# Shaping a nanobody against a Bacteroidales Fic family protein

Target, a Fic family protein or one domain of it: MLIQKMEDSYMTMRDMADVCDIKDLKYFRESYIIPPLEDELIERLYSNQPKHPKQKYRLTEAAKEWLTGKN

Starting nanobody: DVQLQESGGGSVQAGGSLTLSCTASGLTSSTYVMGWYRQAPGKERELIATILSRGVPYYKDSVQGRFIITRDNTGDNTKSTVTLQMNRLKPEDTAVYYCNTFNFRTGEATWGQGTRVTVSS

The predicted pose of the binder on its target:
Amino acid sequence: MLIQKMEDSYMTMRDMADVCDIKDLKYFRESYIIPPLEDELIERLYSNQPKHPKQKYRLTEAAKEWLTGKN
Amino acid sequence: DVQLQESGGGSVQAGGSLTLSCTASGLTSSTYVMGWYRQAPGKERELIATILSRGVPYYKDSVQGRFIITRDNTGDNTKSTVTLQMNRLKPEDTAVYYCNTFNFRTGEATWGQGTRVTVSS
């Protein structure tokens, strides 16, 4: 599961897609970037520039806590 | 307050199937993430399946391809029913399965009471 494989650091979309072995980046963005951003499972490094050319993503603090099952 | 009603579970032979269901009511928005954790005797609780508010599913590698999580929300977003279809069950799937809801914007979390699943060889 991608979210269980994310480290406590920022990753590019390419890094995340590589972890999932997904080569279709349009599909990856629509399925693995946009939905978890909307639910605040992940967050952008450059929150004021959604289309920043060096954009990265990480788990939110709430998501890290939630993954442990300790909510 | 969110309330969860779990159903399903029980005993089955290896290779069999079971369906778990979880209905959350009292939801205050569309942004709840739902899923299942499980805990086998003497093991830590682990997240096995997640479904986002848009219905996008995520699976732990050990259940990928065998378990299917689906979600049905009411039009007013006050209720959501999540179903976990568990196929090709193995003895190592034996655990108590807990439904969970979480709203990452508010930190609101709700846990089910747990549903026993026993898989015999």
């Amino acid at each position: 599961m991608l979210i269980q494989k994310m480290e406590d650091s920022y990753m590019t979309m390419r890094d995340m897609a590589d972890v999932c072995d997904i080569k279709d980046l349009k599909y990856f963005r629509e399925s693995y970037i946009i939905p978890p951003l909307e639910d605040e499972l992940i967050e952008r490094l450059y929150s004021n520039q959604p289309k920043h050319p060096k954009q990265k993503y990480r788990l939110t603090e709430a998501a890290k806590e939630w993954l442990t099952g300790k909510n | 307050d969110v309330q969860l009603q779990e159903s399903g579970g029980g005993s089955v032979q290896a290779g069999g199937s079971l369906t778990l269901s979880c209905t959350a009511s009292g939801l205050t928005s569309s942004t709840y993430v739902m899923g299942w954790y499980r805990q086998a005797p003497g093991k830590e609780r682990e997240l096995i399946a997640t479904i986002l508010s848009r219905g996008v599913p995520y699976y732990k590698d050990s259940v990928q391809g065998r378990f299917i999580i689906t979600r049905d929300n009411t039009g007013d977003n006050t209720k959501s029913t999540v179903t976990l279809q568990m196929n090709r069950l193995k003895p190592e799937d034996t655990a108590v399965y807990y439904c969970n809801t979480f709203n990452f914007r508010t930190g609101e979390a709700t846990w089910g009471q747990g549903t026993r699943v026993t898989v015999s060889s």

The site spans the target's N-terminus, its mostly helical stretch from S31 to L41, and the helix and loop from A62 to N71. Numbering is sequential along each chain, not by an antibody scheme; residues are the nanobody's unless marked as the target's. All structures and binding effects are computed and await experimental testing.

Each variant is built on and compared with the current lead, initially the starting nanobody. Substitutions carry forward only where stated.

## The CDR2 and CDR3 contacts

Problem: In CDR3, F104 nestles among target E40, L41, A62, A63 and W66. What does F to W at position 104 do?

Solution: The variant is expected to be a much weaker binder. No reliable pose emerges; the larger ring may not fit.

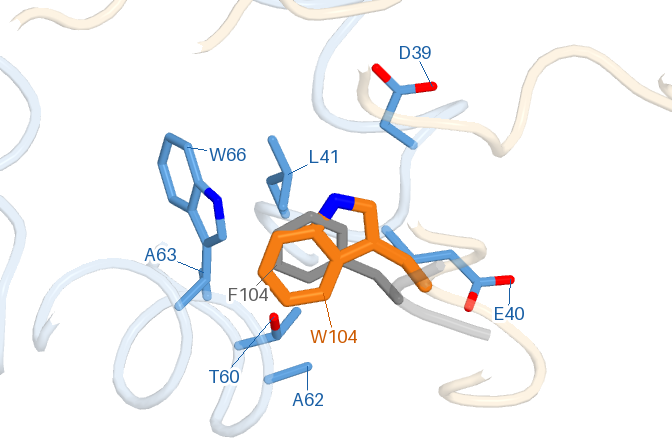
F to W at position 104, old side chain gray and new orange, with target residues including L41 and W66 blue. Throughout, dashed lines are the polar contacts of just the one model drawn; the text goes by what most predictions agree on, which may be fewer bonds.

Problem: In CDR2, Y59 shares a backbone hydrogen bond with target M1. What about Y to A at position 59?

Solution: Predicted binding is about unchanged. Alanine only grazes target M1, suggesting that bond is dispensable.

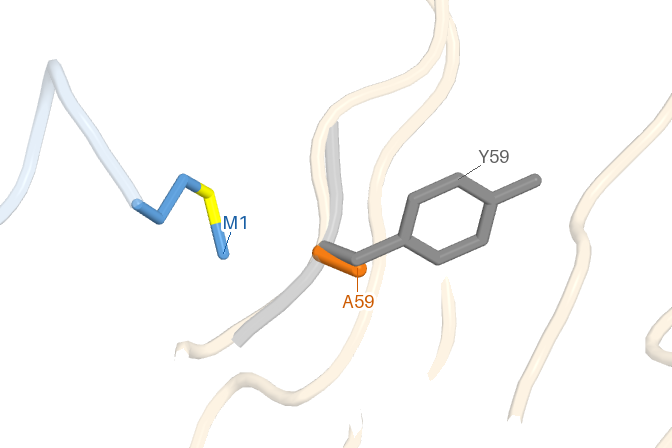
Y to A at position 59, beside target M1.

Problem: CDR2's R54 forms a salt bridge with target E38. How does R to S at position 54 fare?

Solution: A comparable binder is expected. Serine loses the bridge and just brushes target P35, so the charge pair seems to add little.

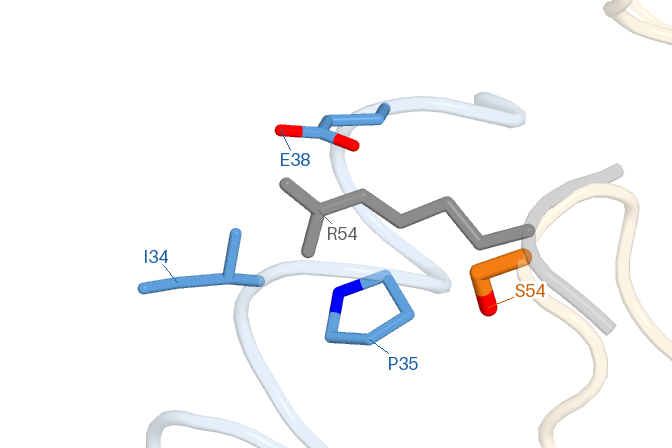
R to S at position 54, near target P35 and E38.

Problem: CDR2's L52 rests against target P35, P36 and L41. What follows from L to G at position 52?

Solution: This is expected to be a far weaker binder. Its placement is uncertain, but glycine presumably leaves that hydrophobic patch uncovered and loosens the loop.

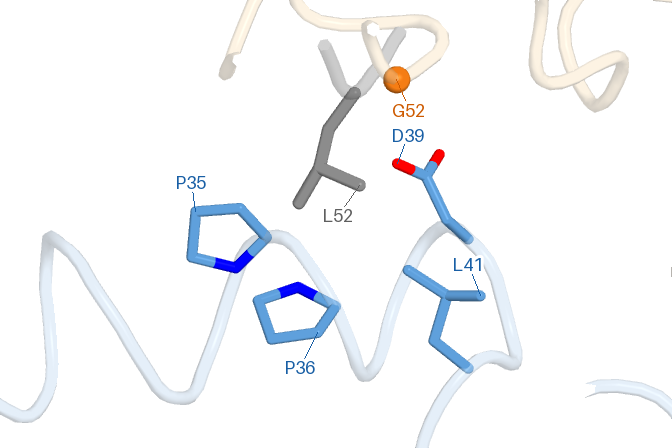
L to G at position 52, facing target P35, P36 and L41.

Problem: CDR1's T31 grazes target D39, CDR3's F102 contacts target A62, W66 and N71, and F104 occupies its pocket. What about T to H at position 31 with F to L at positions 102 and 104?

Solution: A weaker binder is expected, with no dependable pose. Losing two aromatic rings may cost packing, though no single substitution can be blamed.

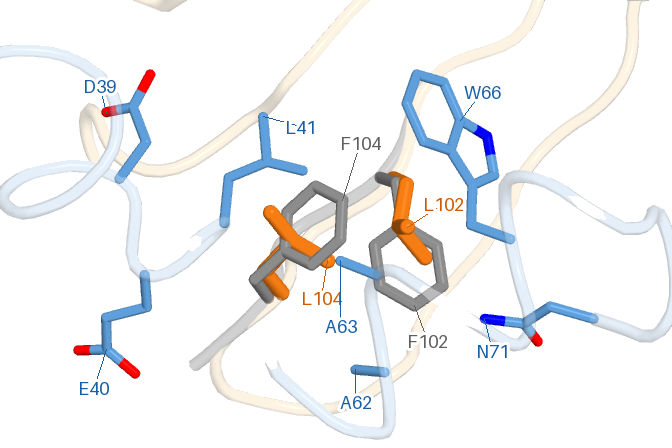
F to L at positions 102 and 104, near target L41, A62 and W66.

## Around CDR3 and CDR1

Problem: CDR3's A109 lies against target N71. What does A to S at position 109 do?

Solution: The variant is expected to be a stronger binder and becomes the current lead. Serine keeps that contact, while framework W111 loses its own with target N71. A small hydroxyl may suit this polar neighbour.

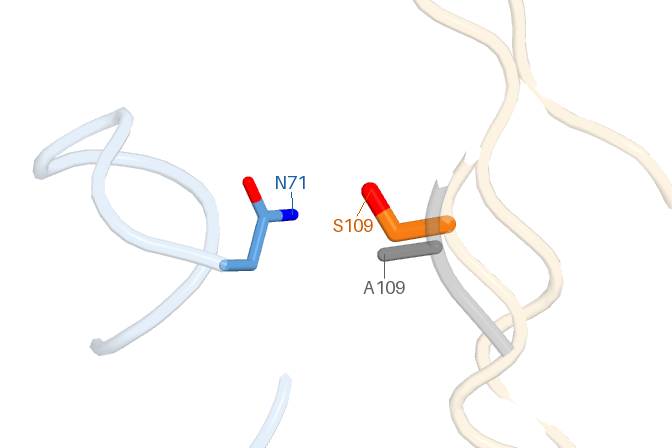
A to S at position 109, beside target N71.

Problem: The nanobody's Y32, in CDR1, has no steady target contact. What about Y to P at position 32?

Solution: It is expected to bind about as well. Proline also stays off the target, and the loop apparently tolerates it here.

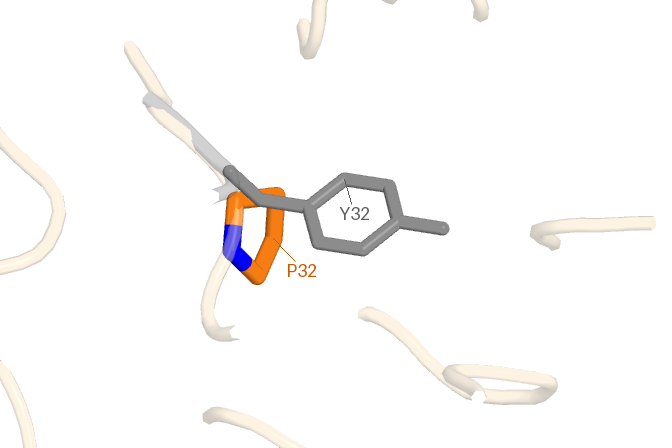
Y to P at position 32, with no target residue close enough to draw.

Problem: CDR3's R105 hydrogen-bonds to target E38's backbone and forms a salt bridge with target E40. How does R to H at position 105 fare?

Solution: Expected binding is similar. Histidine touches and hydrogen-bonds to target E40, perhaps compensating for the lost bridge.

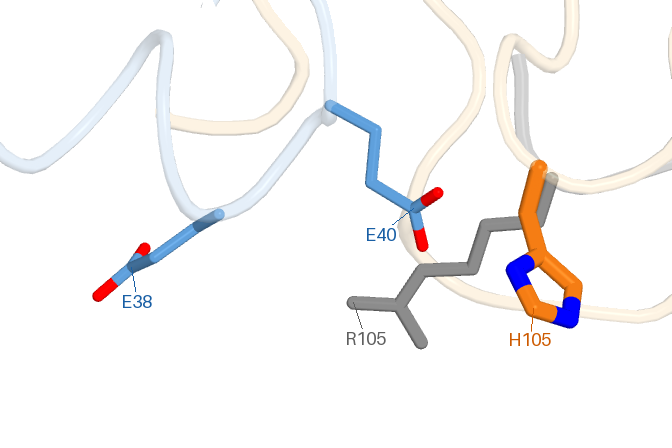
R to H at position 105, near target E38 and E40.

Problem: F104's neighbours include target L41, A63 and W66. What follows from F to Y at position 104?

Solution: A much weaker binder is expected. No clear pose results; the added hydroxyl may lack room or a partner in this largely nonpolar pocket.

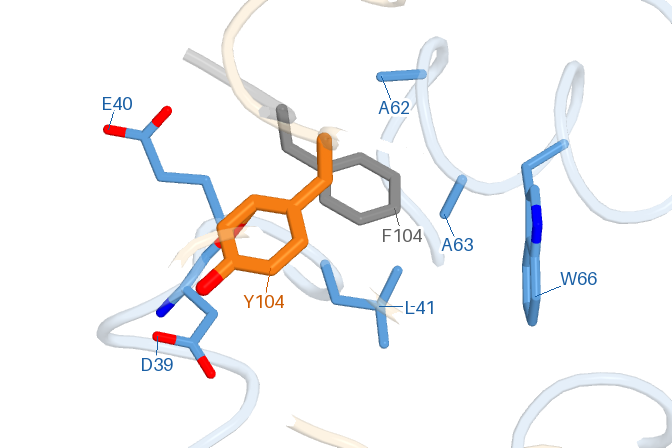
F to Y at position 104, among target L41, A63 and W66.

Problem: F104 reaches from target E40 and L41 across to target A62, A63 and W66. What about F to I at position 104?

Solution: This is expected to be a far weaker binder. Isoleucine retains only target E40 and L41, suggesting that a shorter, branched side chain cannot span the pocket.

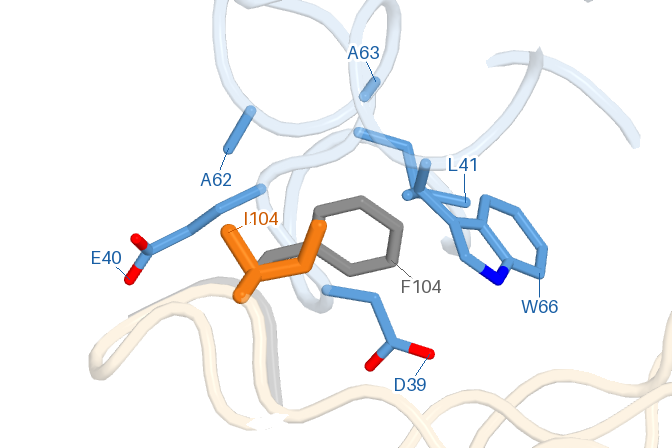
F to I at position 104, with target E40, L41 and W66.

## Facing target W66 and D39

Problem: CDR2's T50 leans on target W66. What does T to S at position 50 do?

Solution: A stronger binder is expected, and S50 joins S109 in the current lead. Serine still touches target W66, while V56 gains target Y32 and S53 loses a backbone hydrogen bond to target D39. Removing a methyl may let CDR2 settle differently.

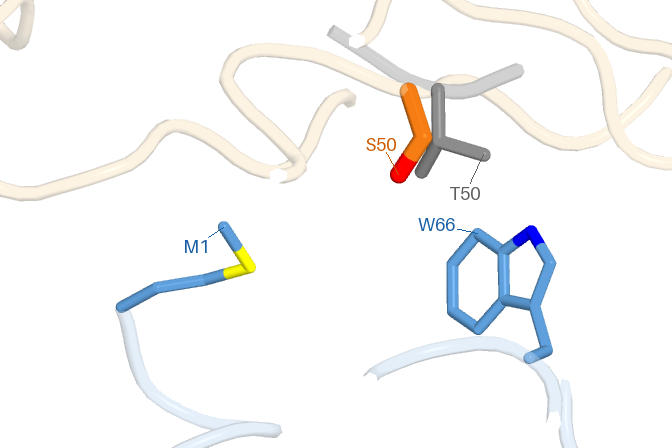
T to S at position 50, with target M1 and W66.

Problem: CDR2's S53 now lacks a steady target contact. How does S to T at position 53 fare?

Solution: The variant is expected to be a weaker binder. Threonine hydrogen-bonds to target D39 through backbone and side chain, but V56 loses target S31 and Y32, and W111 loses target G69. Lost packing may outweigh the new bonds.

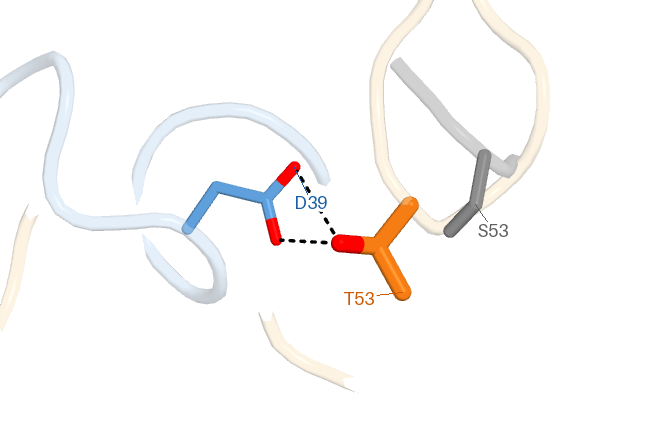
S to T at position 53, beside target D39.

Problem: The nanobody's Y32 still makes no lasting contact. With S50 present, what does Y to P at position 32 do?

Solution: Now a much weaker binder is expected. Proline stays off the target, but contacts shift elsewhere, with V56 losing target S31 and Y32. Tolerance of its rigid backbone seems to depend on position 50.

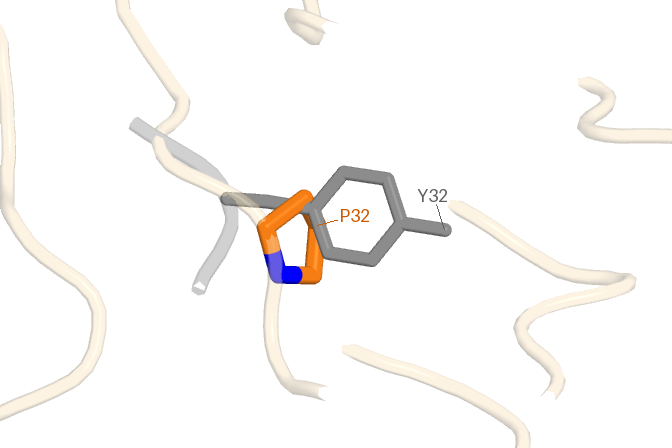
Y to P at position 32, with no target residue in range.

Problem: S50 sits against target W66. What about S to D at position 50?

Solution: This is expected to be a far weaker binder, and no reliable pose forms. Burying a negative charge beside the tryptophan is probably costly.

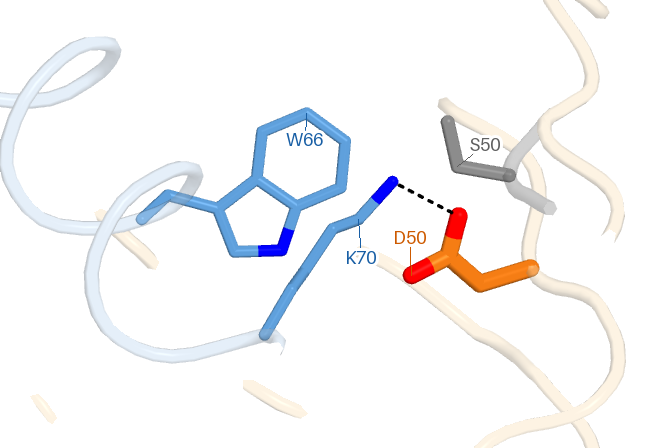
S to D at position 50, near target W66 and K70.

Problem: F104 touches acidic target E40 as well as its nonpolar neighbours. What follows from F to K at position 104?

Solution: A much weaker binder is expected. The pose is unresolved; any attraction to target E40 probably cannot repay burying a charge and losing the ring.

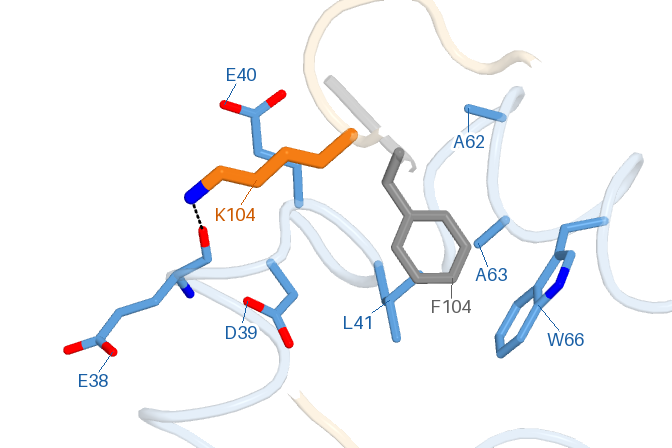
F to K at position 104, among target E40, L41 and W66.

## The target's chain ends

Problem: CDR2's Y58 contacts target M1 and I3, while the nanobody's Y32 and S53 have no steady partners. What about Y to P at position 32, S to T at position 53 and Y to L at position 58 together?

Solution: The combination is expected to be a weaker binder. L58 adds target Y32, and T53 hydrogen-bonds to target D39. These gains do not explain the result, though P32 and T53 were each unfavorable alone in this lead.

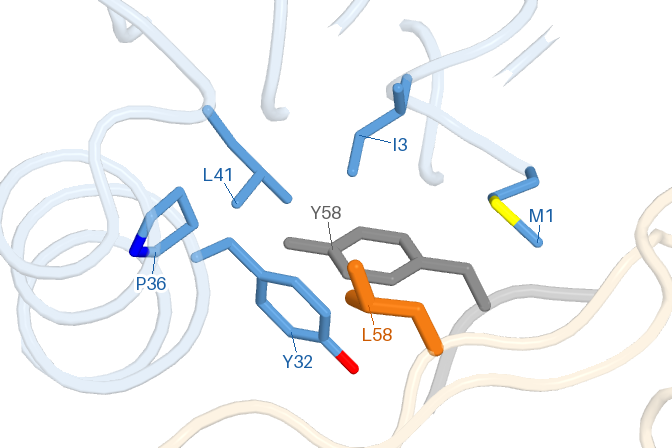
Y to L at position 58, near target M1, I3 and Y32.

Problem: T31 grazes target D39, Y58 contacts target M1 and I3, and CDR3's N103 has no steady partner. How do T to K at position 31, Y to L at position 58 and N to R at position 103 fare together?

Solution: This is expected to be a stronger binder, and all three enter the current lead. L58 trades target I3 for target Y32, K31 brushes target E38 and D39, and S53 regains hydrogen bonds to target D39. R103 makes no steady contact. Added positive charge may complement the acidic stretch, but the contributions cannot be separated.

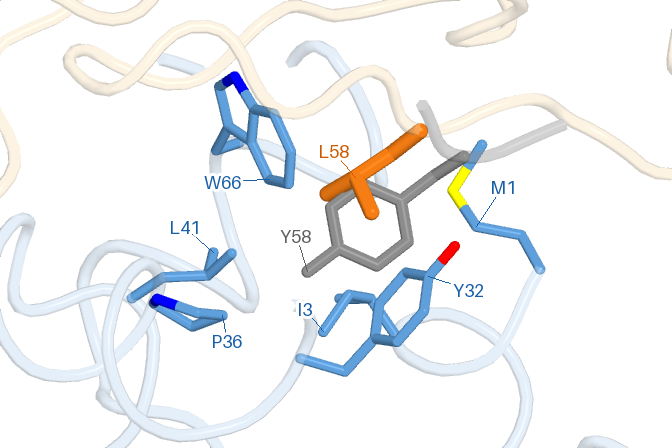
Y to L at position 58, with target M1, I3, Y32 and P36.

Problem: S109 now touches and hydrogen-bonds to target N71. What does S to N at position 109 do?

Solution: A weaker binder is expected. Asparagine bonds to target N71's backbone instead, while N100 and F102 lose their contacts with that residue, possibly through crowding.

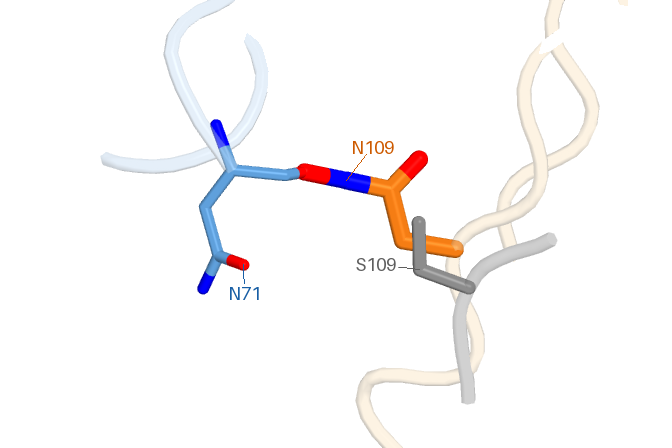
S to N at position 109, beside target N71.

## The whole interface

The best design carries K31, S50, L58, R103 and S109. It is expected to be a much stronger binder than the start, with moderate confidence in its modelled interface.

Final sequence: DVQLQESGGGSVQAGGSLTLSCTASGLTSSKYVMGWYRQAPGKERELIASILSRGVPLYKDSVQGRFIITRDNTGDNTKSTVTLQMNRLKPEDTAVYYCNTFRFRTGESTWGQGTRVTVSS

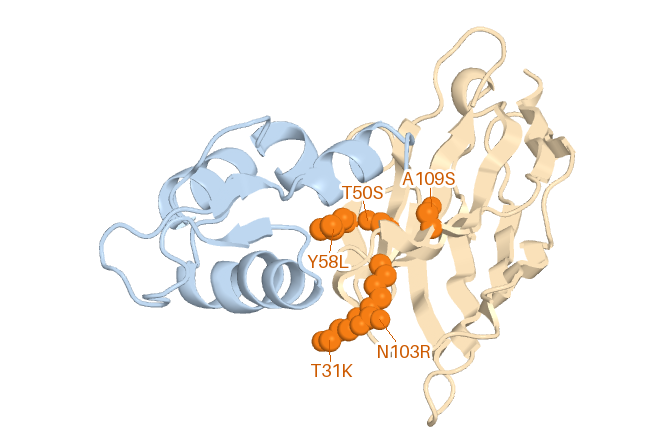
The final complex, target pale blue and nanobody pale orange, with substituted side chains as orange spheres.

The predictions favor two hydrophobic anchors: phenylalanine at 104, between target L41 and W66, and leucine at 52, over target P35 and P36. Around them, they favor small, neutral serines at 50, 53 and 109, facing target W66, D39 and N71 respectively. K31, L58 and R103 are supported only as a group, while positions 54, 59 and 105 each tolerate the replacement tried.

They argue against larger, more polar or nonaromatic residues at 104, glycine at 52, negative charge at 50, extra bulk at 53 or 109, and proline at 32 alongside S50.